# Mutations in an antibody Fv modelled against a long-chain fatty acid–CoA ligase

A loop proline, flanked by valine and threonine, marks the site where this antibody was modelled on a long-chain fatty acid–CoA ligase from Halobacteriales, possibly one domain of the enzyme. All structures and changes in binding described here were predicted, and none was measured.

Target: MMNVGGENVYPAEVESLLSAHPSVRDVCVISLPHSIKGAAPVALVIADETSEEEIKQFALNNGPAYAHPRRVLFVPTLPLSGTGKIDRLAAKDIALQHFPDPL

Starting Fv: VH: EVQLQQSGAELVRPGASVKLSCTASGFTFTYYYMHWVKQRPEQGLEWIGRIIPGNGYTEYDPSFQGKATITADTSSNTAYLELSSLTSEDTAVYYCTRSTLLYAGLMDYWGQGTSVTVSS VL: DIQMTQSPASLSASVGETVTITCRASGNINSWLAWYQQKQGKSPQLLVYNANNLADGVPSRFSGSGSGTQYSLKINSLQPEDFGSYYCQHYSNTIPLTFGGGTKLEVK

Modelled complex:
Amino acid sequence: MMNVGGENVYPAEVESLLSAHPSVRDVCVISLPHSIKGAAPVALVIADETSEEEIKQFALNNGPAYAHPRRVLFVPTLPLSGTGKIDRLAAKDIALQHFPDPL
Amino acid sequence: EVQLQQSGAELVRPGASVKLSCTASGFTFTYYYMHWVKQRPEQGLEWIGRIIPGNGYTEYDPSFQGKATITADTSSNTAYLELSSLTSEDTAVYYCTRSTLLYAGLMDYWGQGTSVTVSS
Amino acid sequence: DIQMTQSPASLSASVGETVTITCRASGNINSWLAWYQQKQGKSPQLLVYNANNLADGVPSRFSGSGSGTQYSLKINSLQPEDFGSYYCQHYSNTIPLTFGGGTKLEVK
Repeated sequence: MMNVGGENVYPAEVESLLSAHPSVRDVCVISLPHSIKGAAPVALVIADETSEEEIKQFALNNGPAYAHPRRVLFVPTLPLSGTGKIDRLAAKDIALQHFPDPL
Repeated sequence: EVQLQQSGAELVRPGASVKLSCTASGFTFTYYYMHWVKQRPEQGLEWIGRIIPGNGYTEYDPSFQGKATITADTSSNTAYLELSSLTSEDTAVYYCTRSTLLYAGLMDYWGQGTSVTVSS
Repeated sequence: DIQMTQSPASLSASVGETVTITCRASGNINSWLAWYQQKQGKSPQLLVYNANNLADGVPSRFSGSGSGTQYSLKINSLQPEDFGSYYCQHYSNTIPLTFGGGTKLEVK
């Protein structure tokens, strides 16, 4: 759970929303720092060829605006833990390396 | 500067095992995938598998399961490839290479290669 | 598995010529494709990533193109240092990662 400008956002709910997009094959949502909102969702996405703007607009059209990913990072694969599940800590490290400054 | 320093050439008998090493410097070892790639003489490149040293997660080409074991030691920044039950088909140069977690599988730096010769 | 079919297997060309090497994937790899150069007795070196981006320090006479399942590497105005072997490789989310069979580029 992250707090986005006073609203609670659950990564799993954002992931479920984005998974409904026909081009999205897999997704991991993590929180990054946001200079105004405190935190904001960022999505790491495995997709057929599409754009960040299309994914963001899909989220805005189909869910609450405060929960939409502020950034979408397309990746060829998502990191897995020793149990074979998505490693959210590694995913957050990937996102922080790519977006080191607050959003 | 990024460096991947591999262990020296190996001459081994059929049926034996060998363990190759790849020591990393110039980058944060736990933030990258480490891959192993096989190249037989006059042949192309074959991906063996990879490890995330930070959590120990491994993936292999199915054709190398049971043949190859990839490990890492984060205290020494070293990745290892162990090959078991060696045959003449295992005679090759073995490369270690890295990729970022962002572009998993994009091999941006390569070690110098380790020659393994399996001879009776 | 995604198979990478690279052609030609070998190519003879003169300095100054333009050559094109092709790579076909057996399934959509969404432009997650790299090109590597390997000179005799040396390790492979990254040339192109994400199908069309040059790695740092790679001369602009190299260019990559393609999408989906069809990809190409073009070398304009060949230089003496360009002779060697070239490999394509996918890094999509399909395991195993695979390389094309290689193209040996030799001086005519």

Numbering is sequential along each chain. Antibody residues are labelled heavy-chain or light-chain, and all others belong to the target. Each mutant was built on and compared with the baseline, the best design up to that point.

## 1. Heavy-chain G54R and light-chain S31K/N93S

Heavy-chain G54 had no steady contact, light-chain S31 hydrogen-bonded to E49, and light-chain N93 lay against I46 and T77. Predicted affinity rose, and this mutant became the baseline. The arginine formed a salt bridge with D87 and rested on A90, the lysine paired with E49, and the serine made a backbone-to-backbone hydrogen bond with P76. Positive charge probably suited these acidic patches, although no mutation was isolated.

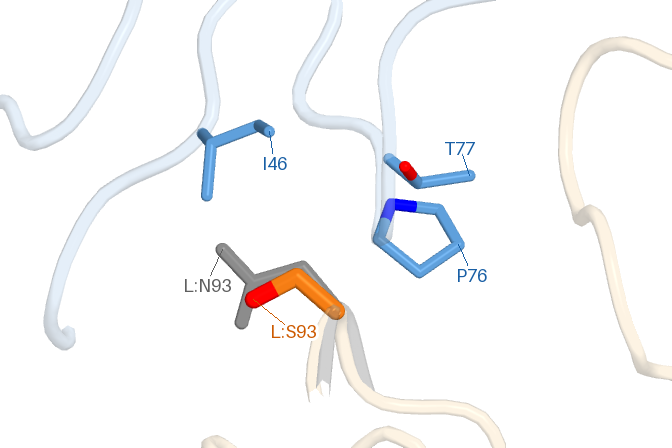
Light-chain N93S near I46, P76 and T77, with the old side chain gray, the new one orange and target residues blue. Dashes in these pictures mark polar contacts in a single prediction; the description keeps to bonds found in a majority of the models.

## 2. Light-chain W32L

The tryptophan, in CDR-L1, covered F74, V75 and P76. Its replacement was far inferior by the score. No reliable pose emerged, suggesting that leucine could not substitute for the broad indole ring on this nonpolar stretch.

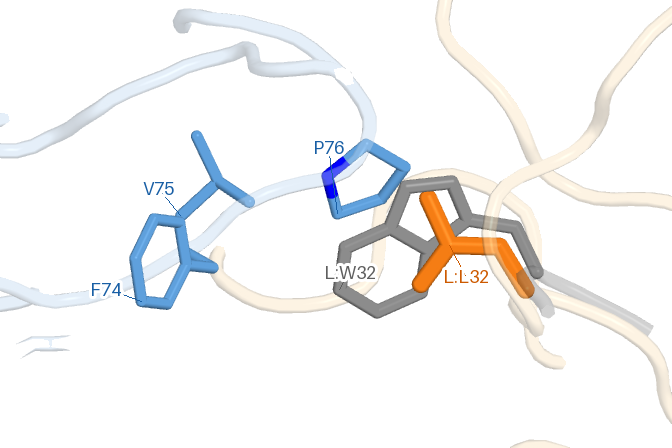
Light-chain W32L, overlaid on the baseline pose, with F74, V75 and P76.

## 3. Heavy-chain Y31R

This CDR-H1 tyrosine leaned on Q97 in a target helix. With arginine, predicted affinity rose, and the mutation was carried forward. The new side chain only grazed D93 and Q97, so contacts explained little, but attraction to acidic D93 may have helped.

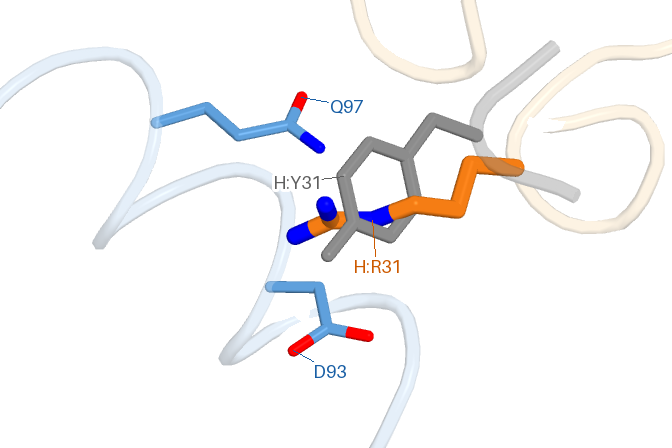
Heavy-chain Y31R beside D93 and Q97.

## 4. Heavy-chain R31Q and light-chain N30F/S93T

Heavy-chain R31 brushed D93 and Q97, light-chain N30 skimmed A47, D48 and E49, and light-chain S93 bonded to the P76 backbone. The mutant was inferior by the score. Glutamine hydrogen-bonded to Q97, phenylalanine met R25 and D48, and threonine added a bond to the P76 backbone, while heavy-chain L102 lost L73. Removing positive charge near D93 may have outweighed the new contacts.

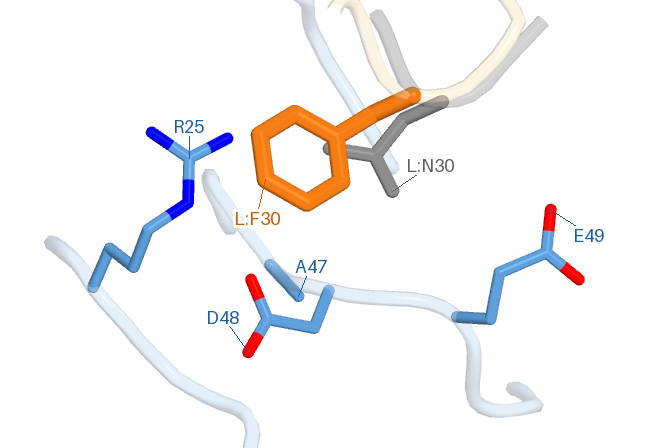
Light-chain N30F with R25, A47, D48 and E49.

## 5. Heavy-chain E59P

This CDR-H2 glutamate made only glancing contact with L80. Predicted affinity fell. Proline kept no steady contact, and its constrained backbone may have disturbed the neighbouring binding loop.

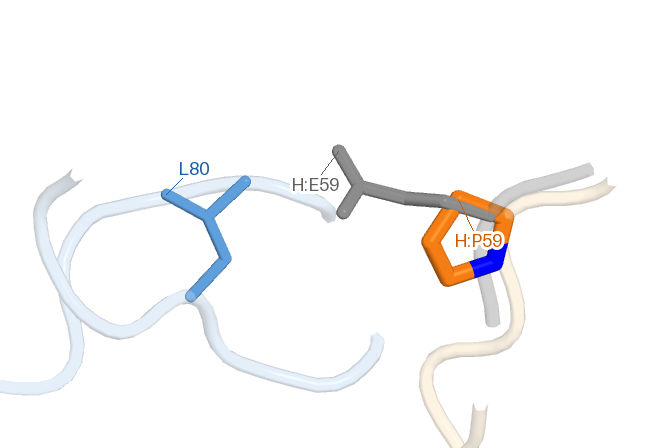
Heavy-chain E59P near L80.

## 6. Heavy-chain R50Q/L102M and light-chain Y91R

Heavy-chain R50 grazed T77, heavy-chain L102 sat against L73 and I94, and light-chain Y91 rested on P76. Predicted affinity fell sharply, and the complex could not be modelled with confidence. Exchanging a ring on the proline for a charged side chain was one plausible cause among the three mutations.

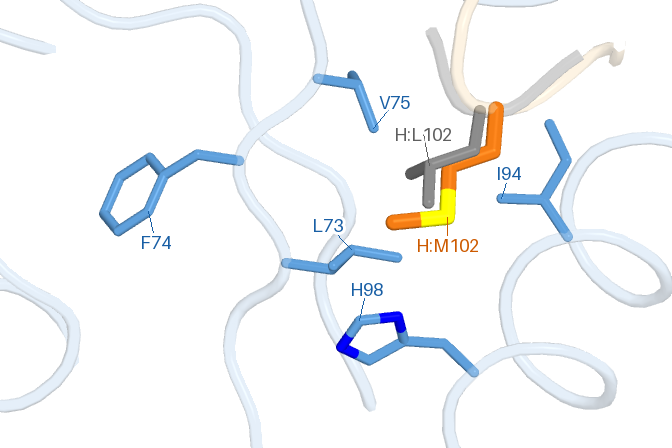
Heavy-chain L102M among L73, F74, V75, I94 and H98.

## 7. Heavy-chain Y57D/L102V/Y103F

Heavy-chain Y57 spanned L80, S81, G82 and G84. In CDR-H3, heavy-chain L102 contacted L73 and I94, and heavy-chain Y103 brushed P76. By the score, this mutant was markedly inferior. It had no dependable pose, perhaps because aspartate and valine both offered less nonpolar surface than the residues they replaced.

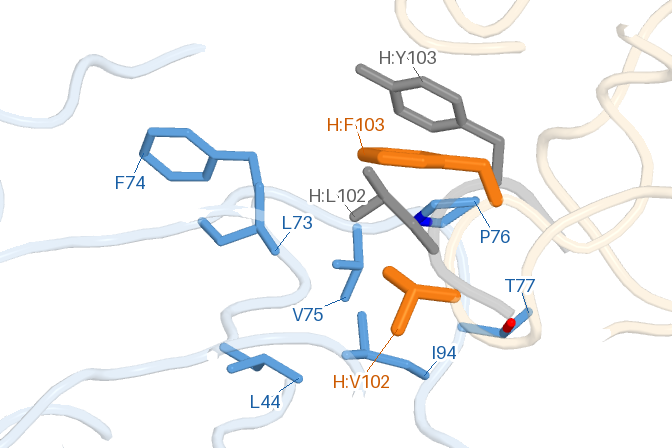
Heavy-chain L102V/Y103F with L44, L73, the F74–T77 segment and I94.

## 8. Heavy-chain Y33L/Y103H and light-chain S92E

Heavy-chain Y33 lightly touched T77, L78 and P79, while heavy-chain Y103 and light-chain S92 grazed P76. A large fall in predicted affinity followed. Leucine made no steady contact, histidine still grazed P76, glutamate formed a salt bridge with R25, and light-chain S93 gained T77. The contacts did not account for so large a loss, though the tyrosine at heavy-chain 33 may have supported the surrounding loops.

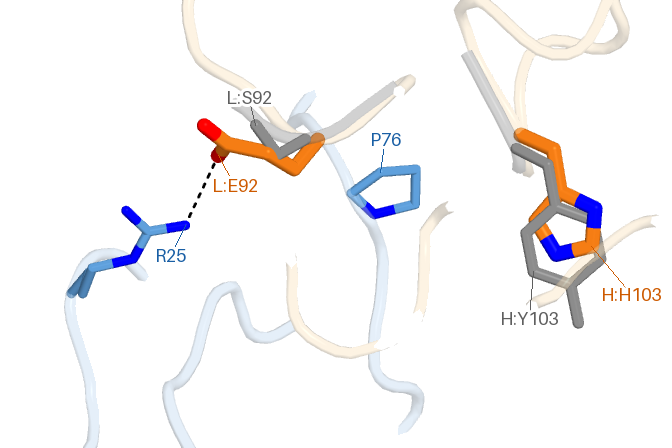
Light-chain S92E and heavy-chain Y103H with R25 and P76.

## 9. Heavy-chain R31T/L102Y and light-chain Y91I

Heavy-chain R31 skimmed D93 and Q97, heavy-chain L102 lay on L73 and I94, and light-chain Y91 pressed against P76. The combination proved far inferior by the score. The new tyrosine additionally reached V75, P76 and H98 and hydrogen-bonded to the F74 backbone, and contacts with T77 and D48 appeared elsewhere. However, threonine had no steady contact and isoleucine scarcely met P76. Losing the charge and the ring on the proline may have cost more than was gained.

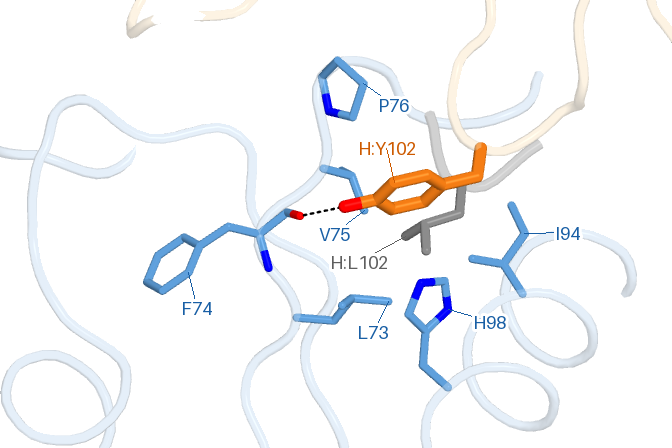
Heavy-chain L102Y with L73, F74, V75, P76, I94 and H98.

## 10. Heavy-chain I52L

This CDR-H2 isoleucine just reached L80. Predicted affinity was essentially unchanged, and the baseline was retained. Leucine grazed L80 and D87, consistent with a peripheral position that accepted either isomer.

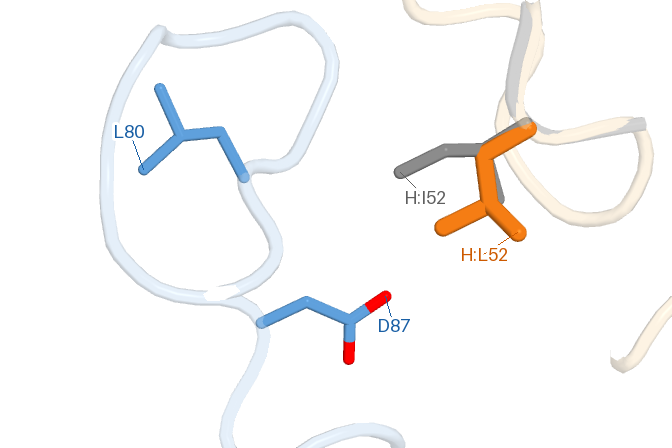
Heavy-chain I52L near L80 and D87.

## 11. Heavy-chain Y57F/L101V/L102F

Heavy-chain Y57 covered L80, S81, G82 and G84, heavy-chain L101 contacted I94, and heavy-chain L102 met L73 and I94. Predicted affinity fell. The phenylalanine at 57 lost S81, valine kept I94, and the phenylalanine at 102 added V75 and H98. Light-chain N30 settled against D48, but heavy-chain R54 lost its salt bridge with D87. The bulkier ring at 102 may have shifted the pose at that bridge's expense.

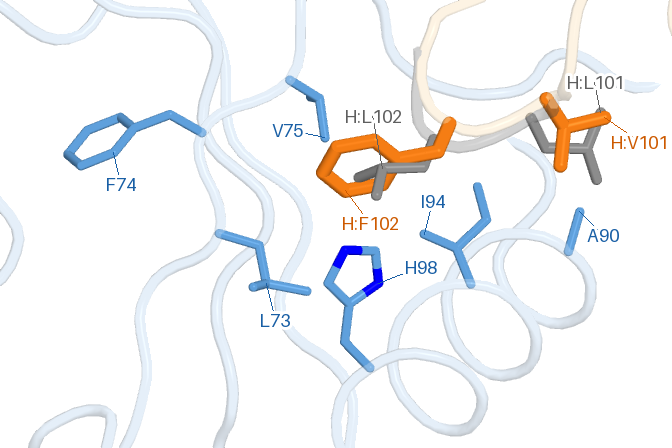
Heavy-chain L101V/L102F with L73, F74, V75, A90, I94 and H98.

## 12. Heavy-chain I52L/Y103N/L106A

Heavy-chain I52 brushed L80, heavy-chain Y103 brushed P76, and heavy-chain L106 had no steady contact. Superior by the score, this mutant became the baseline. The new leucine grazed P79 and L80, asparagine grazed P76, and alanine stayed clear of the target, while heavy-chain L102 exchanged L73 for H98. Since heavy-chain I52L alone had been neutral, the smaller CDR-H3 side chains may have let that loop seat better.

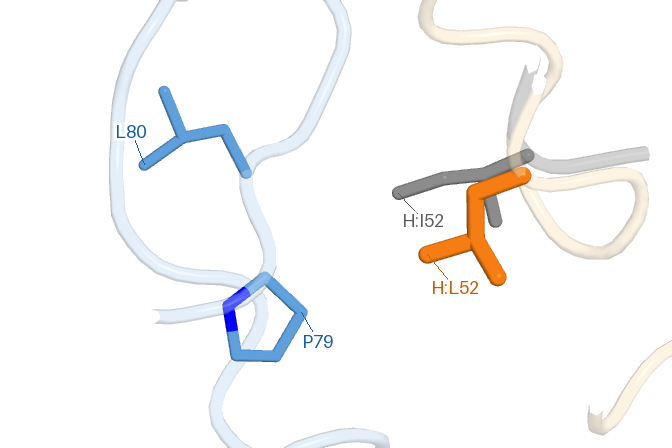
Heavy-chain I52L beside P79 and L80.

## 13. Heavy-chain Y33F/Y57K and light-chain S93P

Heavy-chain Y33 skimmed T77, L78 and P79, heavy-chain Y57 lay across L80, S81 and G82, and light-chain S93 bonded to the P76 backbone. Predicted affinity fell steeply. Phenylalanine grazed only P79, lysine retained only L80, and heavy-chain N55 lost S81. Proline, which has no amide hydrogen to donate, lost the P76 bond. Both the thinner packing and the missing bond probably contributed.

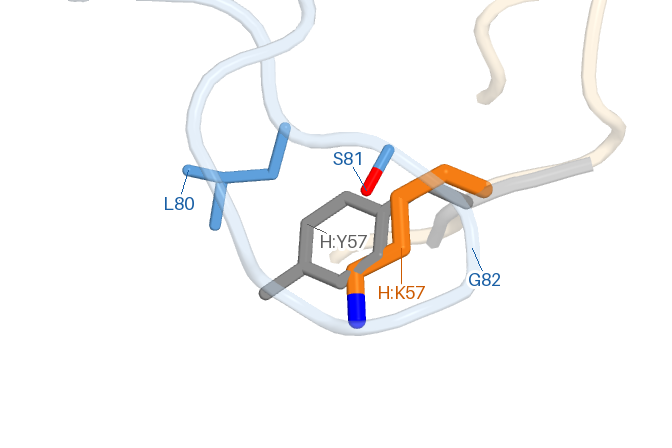
Heavy-chain Y57K with L80, S81 and G82.

## 14. Heavy-chain Y57R and light-chain N30Y/S92N

Heavy-chain Y57 covered L80, S81 and G82. Light-chain N30 contacted D48 and hydrogen-bonded to the E49 backbone, and light-chain S92 grazed P76. The score placed this mutant far below the baseline. Arginine lost G82, the new asparagine brushed R25 and P76, and tyrosine lay against R25 and D48, trading the E49 bond for one to D48. A flexible, charged side chain may have fitted the glycine-containing target loop less well than a flat ring.

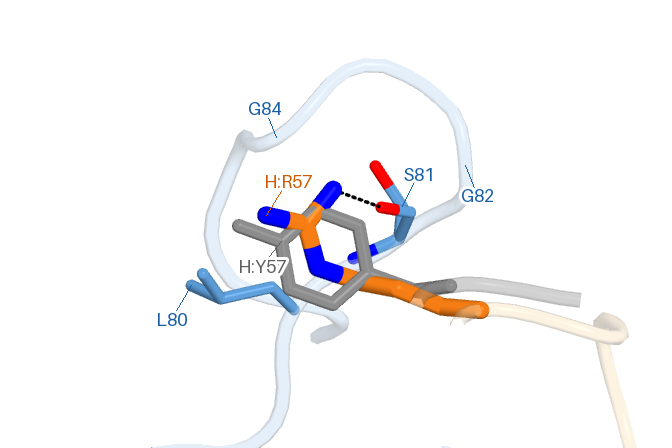
Heavy-chain Y57R with L80, S81, G82 and G84.

## 15. Heavy-chain R31Y/Y57R and light-chain I95P

In this baseline, heavy-chain R31 formed a salt bridge with D93, heavy-chain Y57 rested on L80, S81 and G82, and light-chain I95 had no steady contact. Predicted affinity fell substantially. Tyrosine touched D93 without the bridge, arginine again lost G82, and proline made no steady contact. The reversal of a previously favorable mutation at heavy-chain 31 probably explained part of the loss.

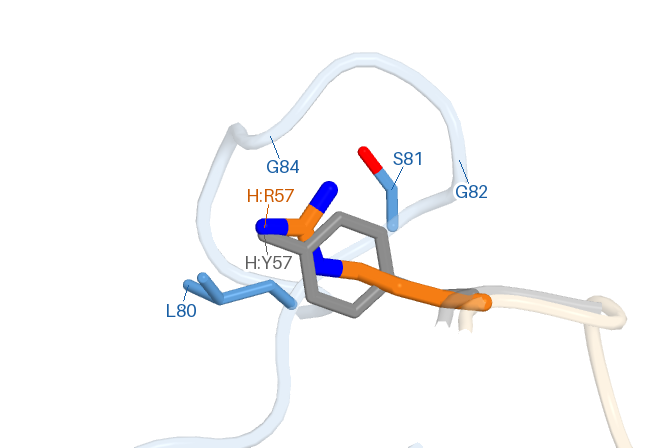
Heavy-chain Y57R of this mutant beside L80, S81, G82 and G84.

## What the target wants

Mutant 12 was the best design, with a confidently modelled interface and predicted affinity far above that of the starting Fv. It carried heavy-chain Y31R/I52L/G54R/Y103N/L106A and light-chain S31K/N93S.

Final Fv: VH: EVQLQQSGAELVRPGASVKLSCTASGFTFTRYYMHWVKQRPEQGLEWIGRILPRNGYTEYDPSFQGKATITADTSSNTAYLELSSLTSEDTAVYYCTRSTLLNAGAMDYWGQGTSVTVSS VL: DIQMTQSPASLSASVGETVTITCRASGNINKWLAWYQQKQGKSPQLLVYNANNLADGVPSRFSGSGSGTQYSLKINSLQPEDFGSYYCQHYSSTIPLTFGGGTKLEVK

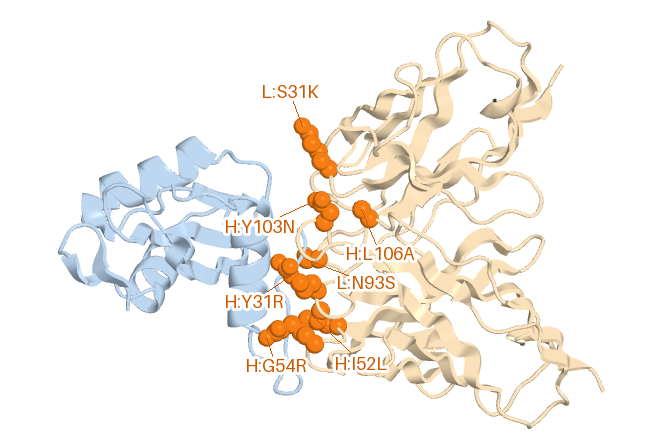
The final complex, with the target pale blue, the antibody pale orange and side chains that differ from the start as orange spheres.

The predictions favored aromatic cover over F74–P76, from light-chain W32 and Y91, together with the backbone bond from light-chain S93 to P76. They also favored arginines at heavy-chain 31 and 54, facing D93 and D87. Leucines at heavy-chain 101 and 102 met I94, and heavy-chain Y57 covered L80–G82. Asparagines at heavy-chain 55 and light-chain 30 bonded to the backbones of L80 and E49. Light-chain K31 was retained, but its salt bridge was not among the final contacts.

The clearest mutations to avoid were light-chain W32L and heavy-chain E59P, each unfavorable alone. Every mutant that replaced heavy-chain Y33, Y57 or L102, or light-chain N30 or Y91, also lowered predicted affinity, though always alongside other mutations. Larger rings that added contacts brought no net gain in these combinations, whereas smaller side chains at heavy-chain 103 and 106 accompanied one.